Client: What is the target, and where does the binder sit?

Consultant: It is a Streptomyces protein of peptidase inhibitor family I36, possibly a single domain. The site is mostly loops, with exposed aromatic rings, prolines and serines. All structures and outcomes here are a model's predictions, presumably reasonable guesses rather than measurements.

Client: The target sequence is: MSSWTKRAATTVSGMALVAGSLLAGAPSAQAAGACASDALCIYDGSSFTGKKISSRSTNSCFSTSSYDFDWIASYKNNLPVKAIVWVPHDKYPWFREARTFPAGGFSSRIGVDGLGGEYYDQVCMGNAKPWG

The starting minibinder is: NKEEIERKREKVEKMAEILIERLKMIIEAIKSGSASPEELKKMVQLFLVMLRDFLANVKIYINALKEAQ

Predicted structure:
């Protein structure tokens, strides 16, 4: 009985994590706290406080407005890839880059009021673009 | 509460205004013939991403209204 249960649980969990990181990459909103060593974390308070959105994806985008998130005040990027905040262009029907969070970078105070708090703002990890 | 519901309503209203303006930009590009097929595809793909975000925020607002009942 014991050998059957060990094998199934461990293998499926590991494969699902890898697939989930590449495909779903869905961010989660949660209370402020540590940033996982394989995640991008953004915070709506300075010094890594307030609401937190975290993602383990290296090639996807998410919208900050869908998480009831005011704006990005601090970040930790523990991903091996950069992340870019994209904002709708004022004049044209596409997006422009507003800020880059380098791989392995962090800031306890970004110093850009309203970053990621405008409507339709996207955070894109790796080489992902808002348009797909 | 009333203040939070009002904030969500204003957000949805403003998001709708932006979305409409984006659709107008696409319509102008089609009418003028100014966009290549690749550019038009990109414009439409971005519009669909924005529409998804808008609908998500409408759902948040609707849920807030239901909780206030």
């Amino acid at each position: 009985m014991s050998s059957w249960t060990k094998r199934a649980a461990t293998t499926v969990s590991g494969m699902a994590l890898v697939a989930g990181s590449l495909l779903a990459g869905a961010p989660s909103a949660q209370a402020a706290g540590a940033c996982a060593s394989d995640a991008l974390c953004i915070y709506d308070g300075s010094s890594f406080t307030g609401k937190k959105i975290s993602s383990r994806s290296t090639n996807s985008c998410f919208s900050t407005s869908s998480y009831d998130f005011d704006w990005i005040a601090s970040y930790k990027n523990n991903l091996p890839v950069k992340a870019i905040v994209w904002v709708p262009h004022d004049k044209y029907p596409w997006f422009r880059e507003a800020r880059t969070f380098p791989a392995g970078g962090f800031s306890s105070r970004i110093g850009v009021d309203g970053l990621g708090g405008e409507y339709y703002d996207q955070v894109c990890m790796g080489n992902a673009k808002p348009w797909g | 509460n009333k203040e939070e519901i009002e904030r969500k309503r204003e957000k949805v209203e403003k998001m709708a205004e932006i979305l409409i303006e984006r659709l107008k930009m696409i319509i102008e590009a089609i009418k003028s013939g100014s966009a290549s097929p690749e550019e038009l595809k990109k414009m439409v793909q971005l519009f669909l991403v924005m529409l998804r975000d808008f609908l998500a925020n409408v759902k948040i607002y609707i849920n807030a209204l239901k909780e206030a009942q």

How do they meet?

Consultant: Binder helix 1 runs past target Asp68, Tyr119, Tyr120 and the His89–Trp94 loop. Helix 2 faces target Phe95, Tyr120, Gln122 and Trp131. Below, residues numbered up to 60 are the binder's, and higher ones are the target's. Each round is compared with the current lead, initially the starting design.

Client: Take L46Y+D53S, on helix 2. Leu46 packs against Trp94, Phe95, Pro130 and Trp131, while Asp53 hydrogen-bonds to Ser63 and Gln122 and touches Tyr120.

Consultant: The pair is predicted to be neutral and is not kept. Tyr46 trades Pro130 for Pro93, and Ser53 retains only Tyr120. New packing by Val49 may offset the lost hydrogen bonds.

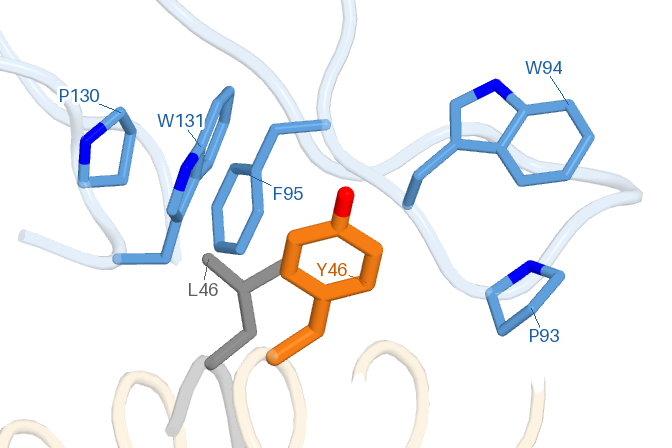
L46Y beside target Trp94, Phe95 and Trp131, with the old side chain gray, the new one orange and target residues blue. In every panel, a dashed line is a polar contact in that particular model; the text goes by what most predictions agree on, which may be fewer bonds.

Client: What about K14R+K42E? Lys14 in helix 1 rests on Tyr119, and Lys42 in helix 2 on Trp131.

Consultant: The modelled interface is about as good, so the lead stays. Arg14 still rests on Tyr119, as a similarly long side chain might, while Glu42 makes no lasting contact.

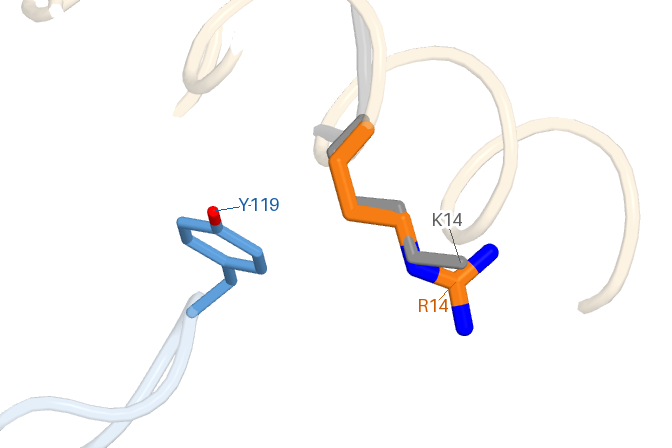
K14R beside target Tyr119.

Client: And R22Y+D53G? Besides altering Asp53, this replaces helix 1's Arg22, which touches Pro93 and hydrogen-bonds to the backbone of His89, Tyr92 and Trp94.

Consultant: The predicted effect is negative. Tyr22 packs on Trp94 without those bonds, and Gly53 only grazes Ser66. Both positions lose their polar links, so either could be responsible.

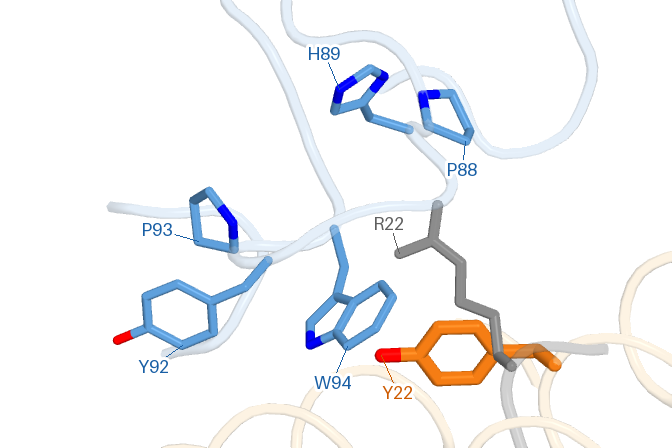
R22Y beside target His89, Tyr92, Pro93 and Trp94.

Client: What if R22Y alone replaces that loop-binding arginine?

Consultant: Predicted binding is about unchanged, and the lead stands. Tyr22 and Met25 both pack on Trp94, perhaps compensating for the missing bonds. That implicates D53G in the previous round, at least alongside Tyr22.

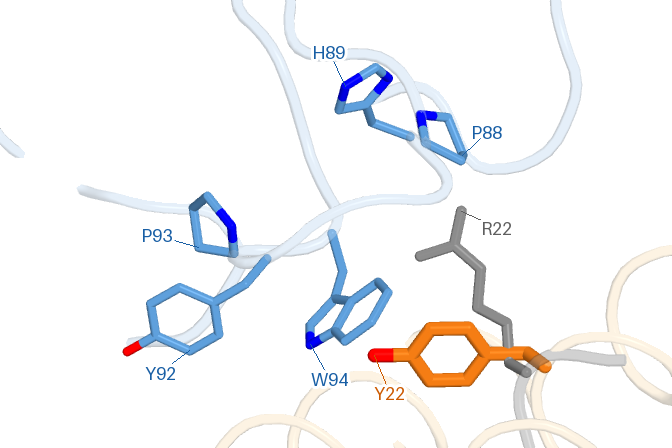
R22Y as a single mutation, near target His89, Tyr92 and Trp94.

Client: How does K8H+V49M fare? Lys8 in helix 1 forms a salt bridge with Asp68, and Val49 in helix 2 just brushes Gln122 and Pro130.

Consultant: The modelled interface improves, making this the current lead. His8 has no stable contact, whereas Met49 packs against Phe95 and Gln122. Methionine's longer reach is a plausible cause, though the mutations are not separated.

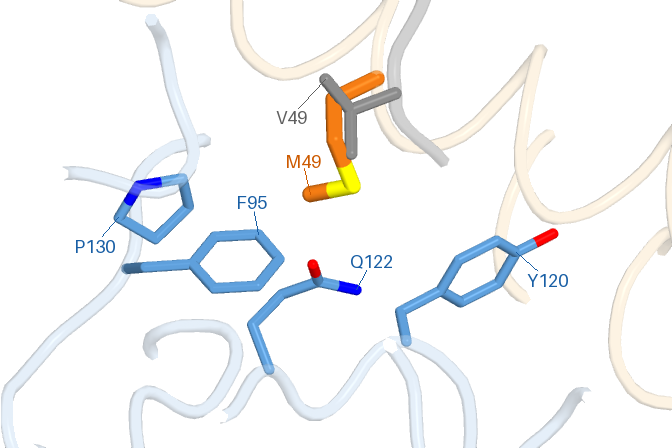
V49M beside target Phe95, Gln122 and Pro130.

Client: Consider K11W+F54T. Lys11 in helix 1 hydrogen-bonds to the Ser65 backbone and lies against Tyr119. Phe54 in helix 2 packs on Tyr120.

Consultant: By the model, this design is far less likely to bind. No reliable pose emerges, so its contacts are unknown. Replacing the flexible lysine, removing the phenyl ring, or both could be the cause.

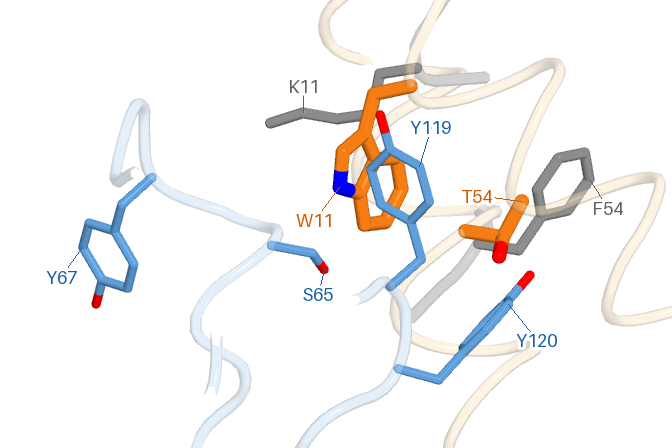
K11W+F54T laid onto the earlier design's pose, near target Ser65, Tyr119 and Tyr120.

Client: What about L19M+M49W? Leu19 in helix 1 hardly reaches Tyr120, and Met49 meets Phe95 and Gln122.

Consultant: The pair is predicted to be strongly deleterious. Met19 stays marginal, while Trp49 adds Cys61, Pro130 and a hydrogen bond to Gln122. However, Arg22 loses Pro93 and Trp94, and Lys42 loses Trp131. The bulky ring may gain its contacts at the expense of the wider fit.

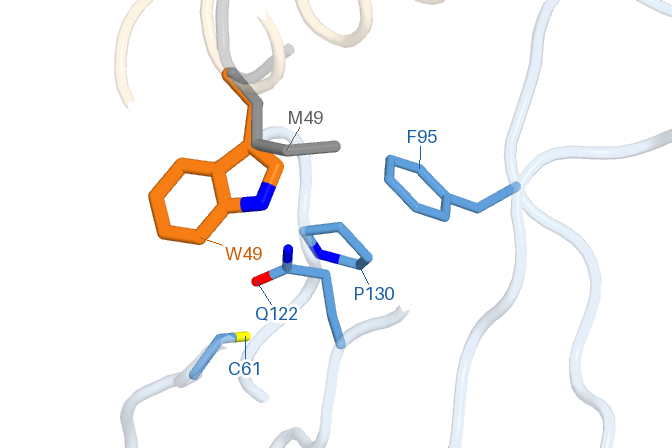
M49W near target Cys61, Phe95, Gln122 and Pro130, with the old binder laid onto the new pose.

Client: And M25L+D53Y? Met25 in helix 1 covers Lys91, Tyr92 and Pro93. In this lead, Asp53 bonds to Ser63 and Ser65 and touches Tyr120.

Consultant: The modelled interface deteriorates sharply. Leu25 only skims Lys91. Tyr53 packs on Tyr120 and Gln122 and bonds to the Pro130 backbone, abandoning the serines. Lost loop coverage and extra bulk at 53 may both contribute.

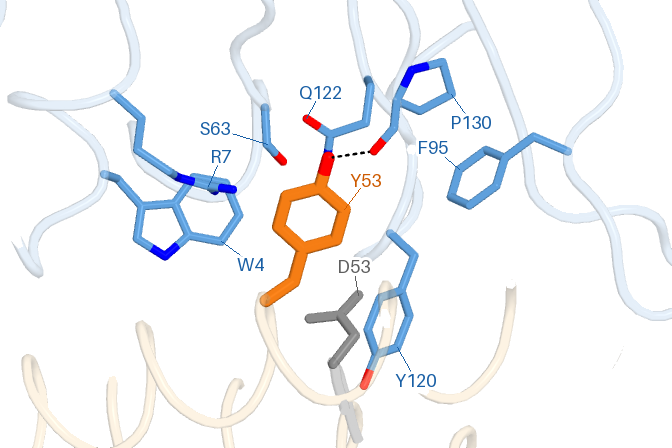
D53Y near target Ser63, Tyr120, Gln122 and Pro130.

Client: Take L46I+I60S, on helix 2. Leu46 sits against Trp94, Phe95, Pro130 and Trp131, and Ile60 grazes Ser66.

Consultant: This variant is predicted to bind more weakly. Ile46 keeps the aromatic partners, Met49 picks up Pro130, and Ser60 has no lasting contact. Such small changes do not readily explain the result.

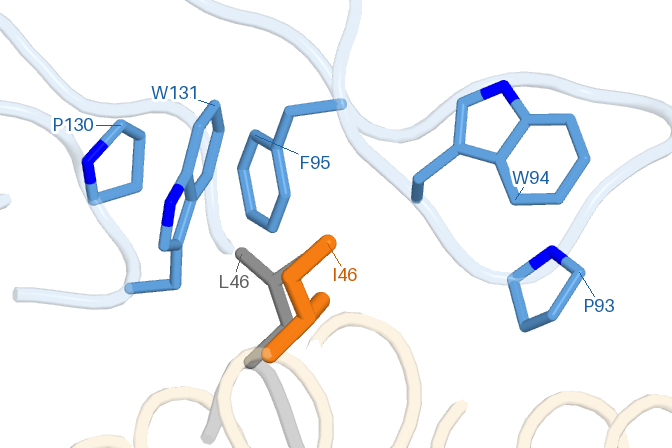
L46I beside target Trp94, Phe95, Pro130 and Trp131.

Client: What does R22K do to arginine's hold on the His89–Trp94 backbone?

Consultant: It is predicted to be neutral, so Arg22 stays. Lysine still bonds to His89 and Tyr92 and touches Pro93, missing only Trp94. Another long, positively charged donor apparently serves much the same purpose.

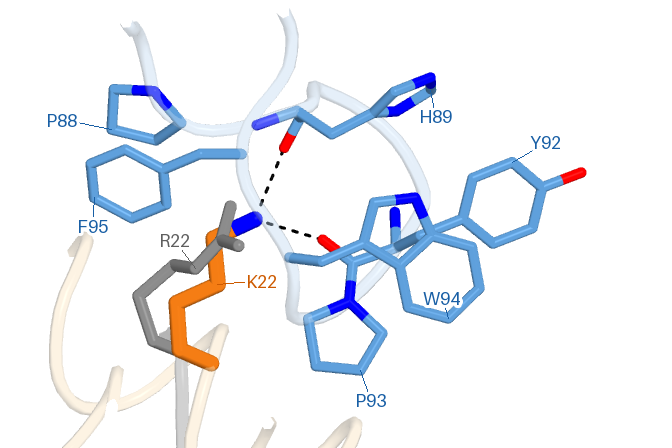
R22K beside target His89, Tyr92, Pro93 and Trp94.

Client: How about K11N+I18L, on helix 1? Lys11 reaches Ser65 and Tyr119, and Ile18 packs on Tyr119 and Tyr120.

Consultant: The predicted effect is negative. Leu18 keeps both tyrosines, but Asn11 loses the Ser65 bond and scarcely meets Tyr119. Asparagine may be too short, although I18L cannot be excluded.

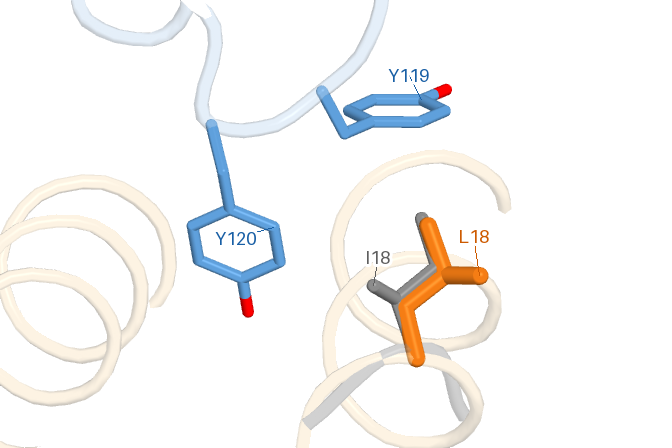
I18L beside target Tyr119 and Tyr120.

Client: And K11Q by itself, at that same Ser65 and Tyr119 contact?

Consultant: The model makes it less likely to bind. Gln11 preserves both interactions, although Phe54 loses Tyr120. The hydrogen bond alone seems insufficient, and lysine's charge or length may matter too.

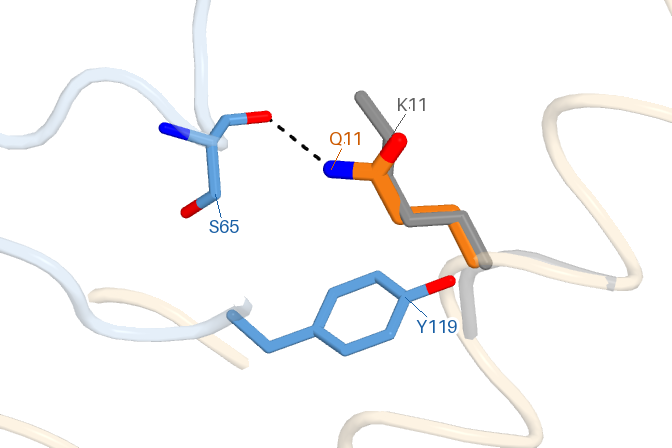
K11Q near target Ser65 and Tyr119, with the old binder laid onto the new pose.

Client: Consider M15Y+M50L. Met15 in helix 1 packs on Tyr119 and Tyr120, its backbone bonding to the latter. Met50 in helix 2 touches Phe95 and Tyr120.

Consultant: The modelled interface deteriorates severely, leaving no trustworthy pose. Flexible methionines may fit around Tyr120 in ways a ring or branched chain cannot, but neither mutation is isolated.

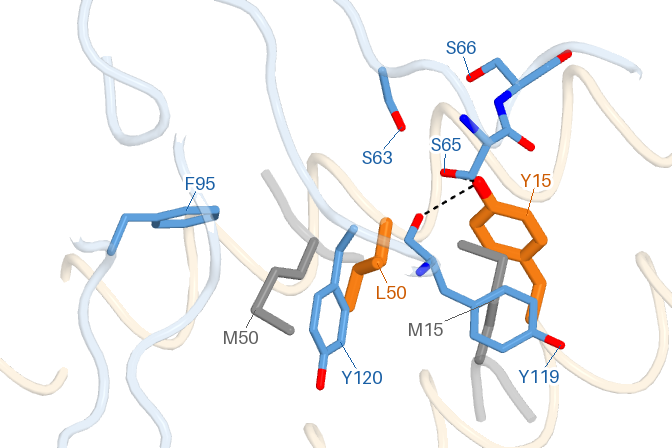
M15Y+M50L near target Phe95, Tyr119 and Tyr120.

Client: What happens with L46S, replacing the leucine against Trp94, Phe95, Pro130 and Trp131?

Consultant: It is predicted to be beneficial and joins the current lead. Ser46 retains Trp94 and Phe95. Glu39 and Lys42 now reach Trp94, and Met50 reaches Pro88, though Met49 leaves Phe95. A smaller residue may let helix 2 settle better against the target.

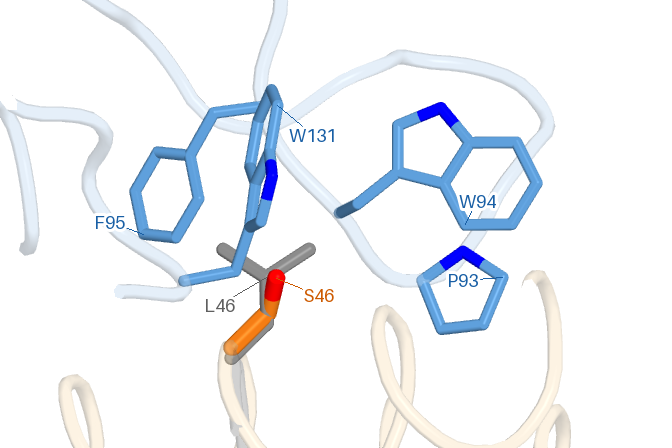
L46S near target Trp94, Phe95 and Trp131, with the old binder laid onto the new pose.

Client: And R22I, where arginine still bonds to the loop backbone and touches Pro93?

Consultant: Predicted binding is much weaker. Ile22 packs only on Trp94, Met25 leaves Tyr92 and Pro93, and Lys11 loses its Ser65 bond. Isoleucine cannot donate side-chain hydrogen bonds as lysine does, and may lack the broad surface that lets tyrosine compensate.

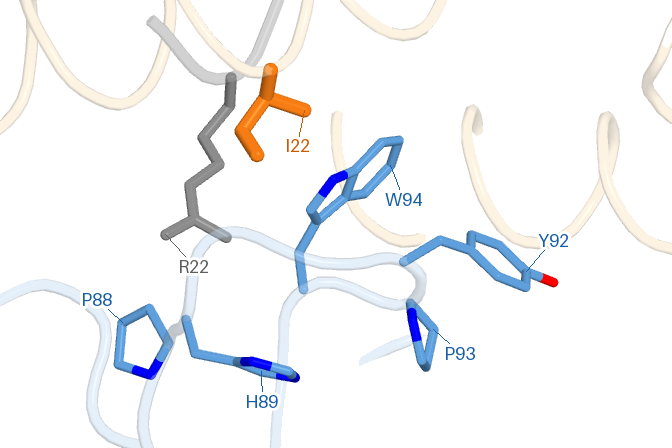
R22I beside target His89, Tyr92, Pro93 and Trp94.

Client: What about R7V+K11L, on helix 1? Arg7 forms a salt bridge with Asp68, and Lys11 engages Ser65 and Tyr119.

Consultant: The predicted effect is strongly negative. The binder shifts, Val7 has no stable contact, Leu11 keeps only Tyr119, and Asn57 loses its bond to Ser65. Removing both positive charges probably loosens this end of the interface.

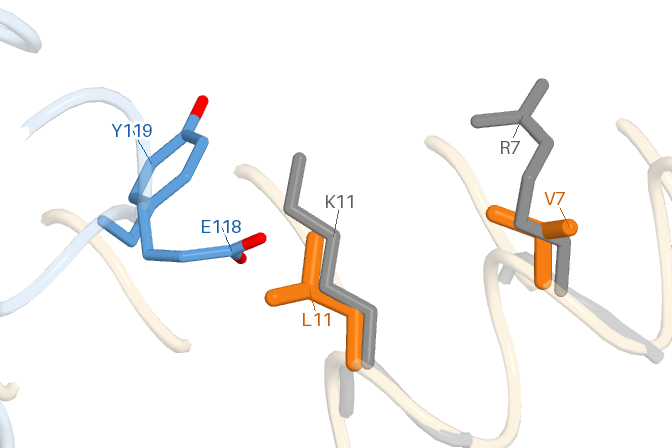
R7V+K11L near target Glu118 and Tyr119, with the old binder laid onto the new pose.

Client: Take S46Y+M50A. Ser46 touches Trp94 and Phe95, while Met50 spans Pro88, Phe95 and Tyr120.

Consultant: This design is predicted to bind far more weakly. Tyr46 meets Pro93, Trp94 and Trp131, and Ala50 keeps only Tyr120, so neither touches Phe95. Tyr46 was tolerated in an earlier pair, which casts suspicion on M50A, but losing serine's advantage may also count.

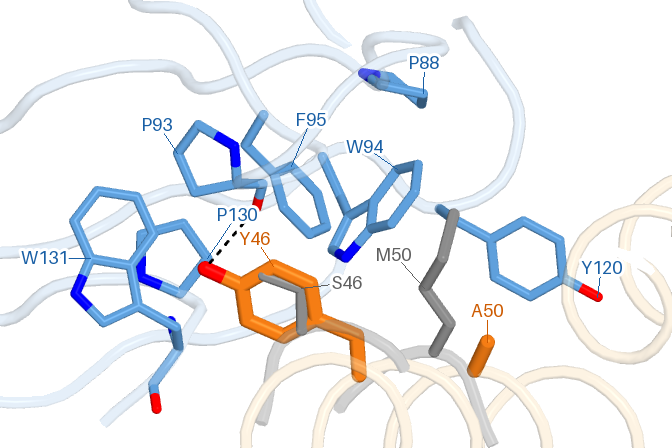
S46Y+M50A near target Pro88, Trp94, Phe95 and Tyr120.

Client: How does Q45G fare? Gln45 in helix 2 packs against Trp131.

Consultant: The modelled interface improves, and this becomes the current lead. Gly45 only brushes Pro130 and Trp131, but Arg52 gains a hydrogen bond to Gln122 and Asn57 packs on Ser65. Glycine usually destabilizes helices, yet here removing the side chain may allow a better fit farther along.

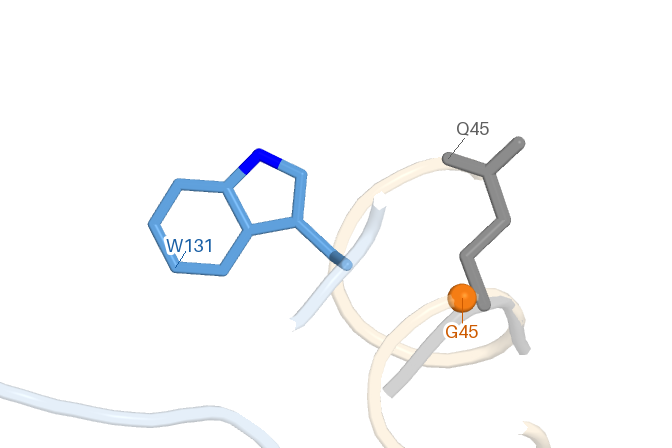
Q45G beside target Trp131.

Client: And D53H? Asp53 now bonds to Ser63 and Gln122 and touches Tyr120.

Consultant: It is predicted to be deleterious. His53 packs on all three but bonds only to Gln122, and the new Arg52 bond and Asn57 packing disappear. The ring may crowd this polar patch.

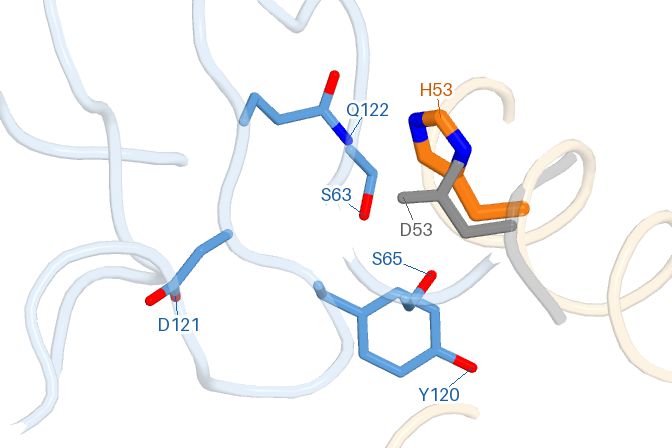
D53H beside target Ser63, Tyr120 and Gln122.

Client: Which design is best overall?

Consultant: The one carrying K8H+Q45G+L46S+V49M. It has a confidently modelled interface and is predicted to bind far more tightly than the start.

Its sequence is: NKEEIERHREKVEKMAEILIERLKMIIEAIKSGSASPEELKKMVGSFLMMLRDFLANVKIYINALKEAQ

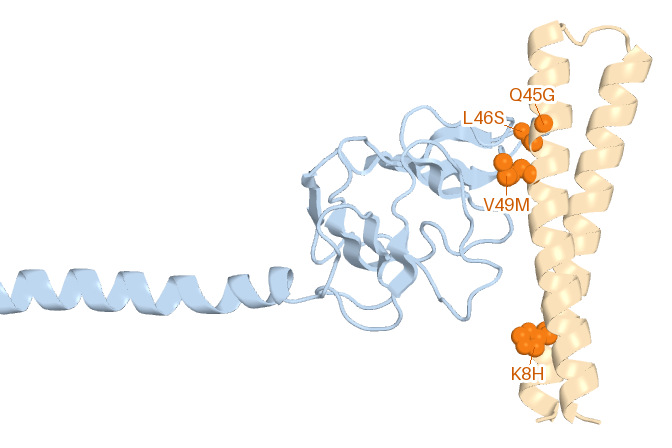
The final complex, with the target pale blue, the binder pale orange and side chains differing from the start as orange spheres.

Client: So what does this target want from a binder?

Consultant: The predictions favor hydrophobic packing around Tyr119, Tyr120 and Phe95, supplied by Met15, Ile18, Met50 and Phe54, with Met25 covering the Lys91–Pro93 stretch. These positions were changed only in pairs, so their individual importance is uncertain.

Around that core, they favor lysine at 11, reaching Ser65 and Tyr119, and a long positive side chain at 22 for the loop backbone, though tyrosine is tolerated there. Aspartate suits 53, facing Ser63 and Gln122, with Arg52 and Asn57 adding hydrogen bonds nearby. Small residues are favored at 45 and 46, beside Trp131 and Trp94, and flexible methionine appears to suit 49.

The predictions argue against replacing Lys11, putting isoleucine at 22 or placing rings at 53. From paired mutations, they also caution against tryptophan at 49 and shortening Met50. Extra contacts at one position are a poor bargain when the neighbors lose theirs.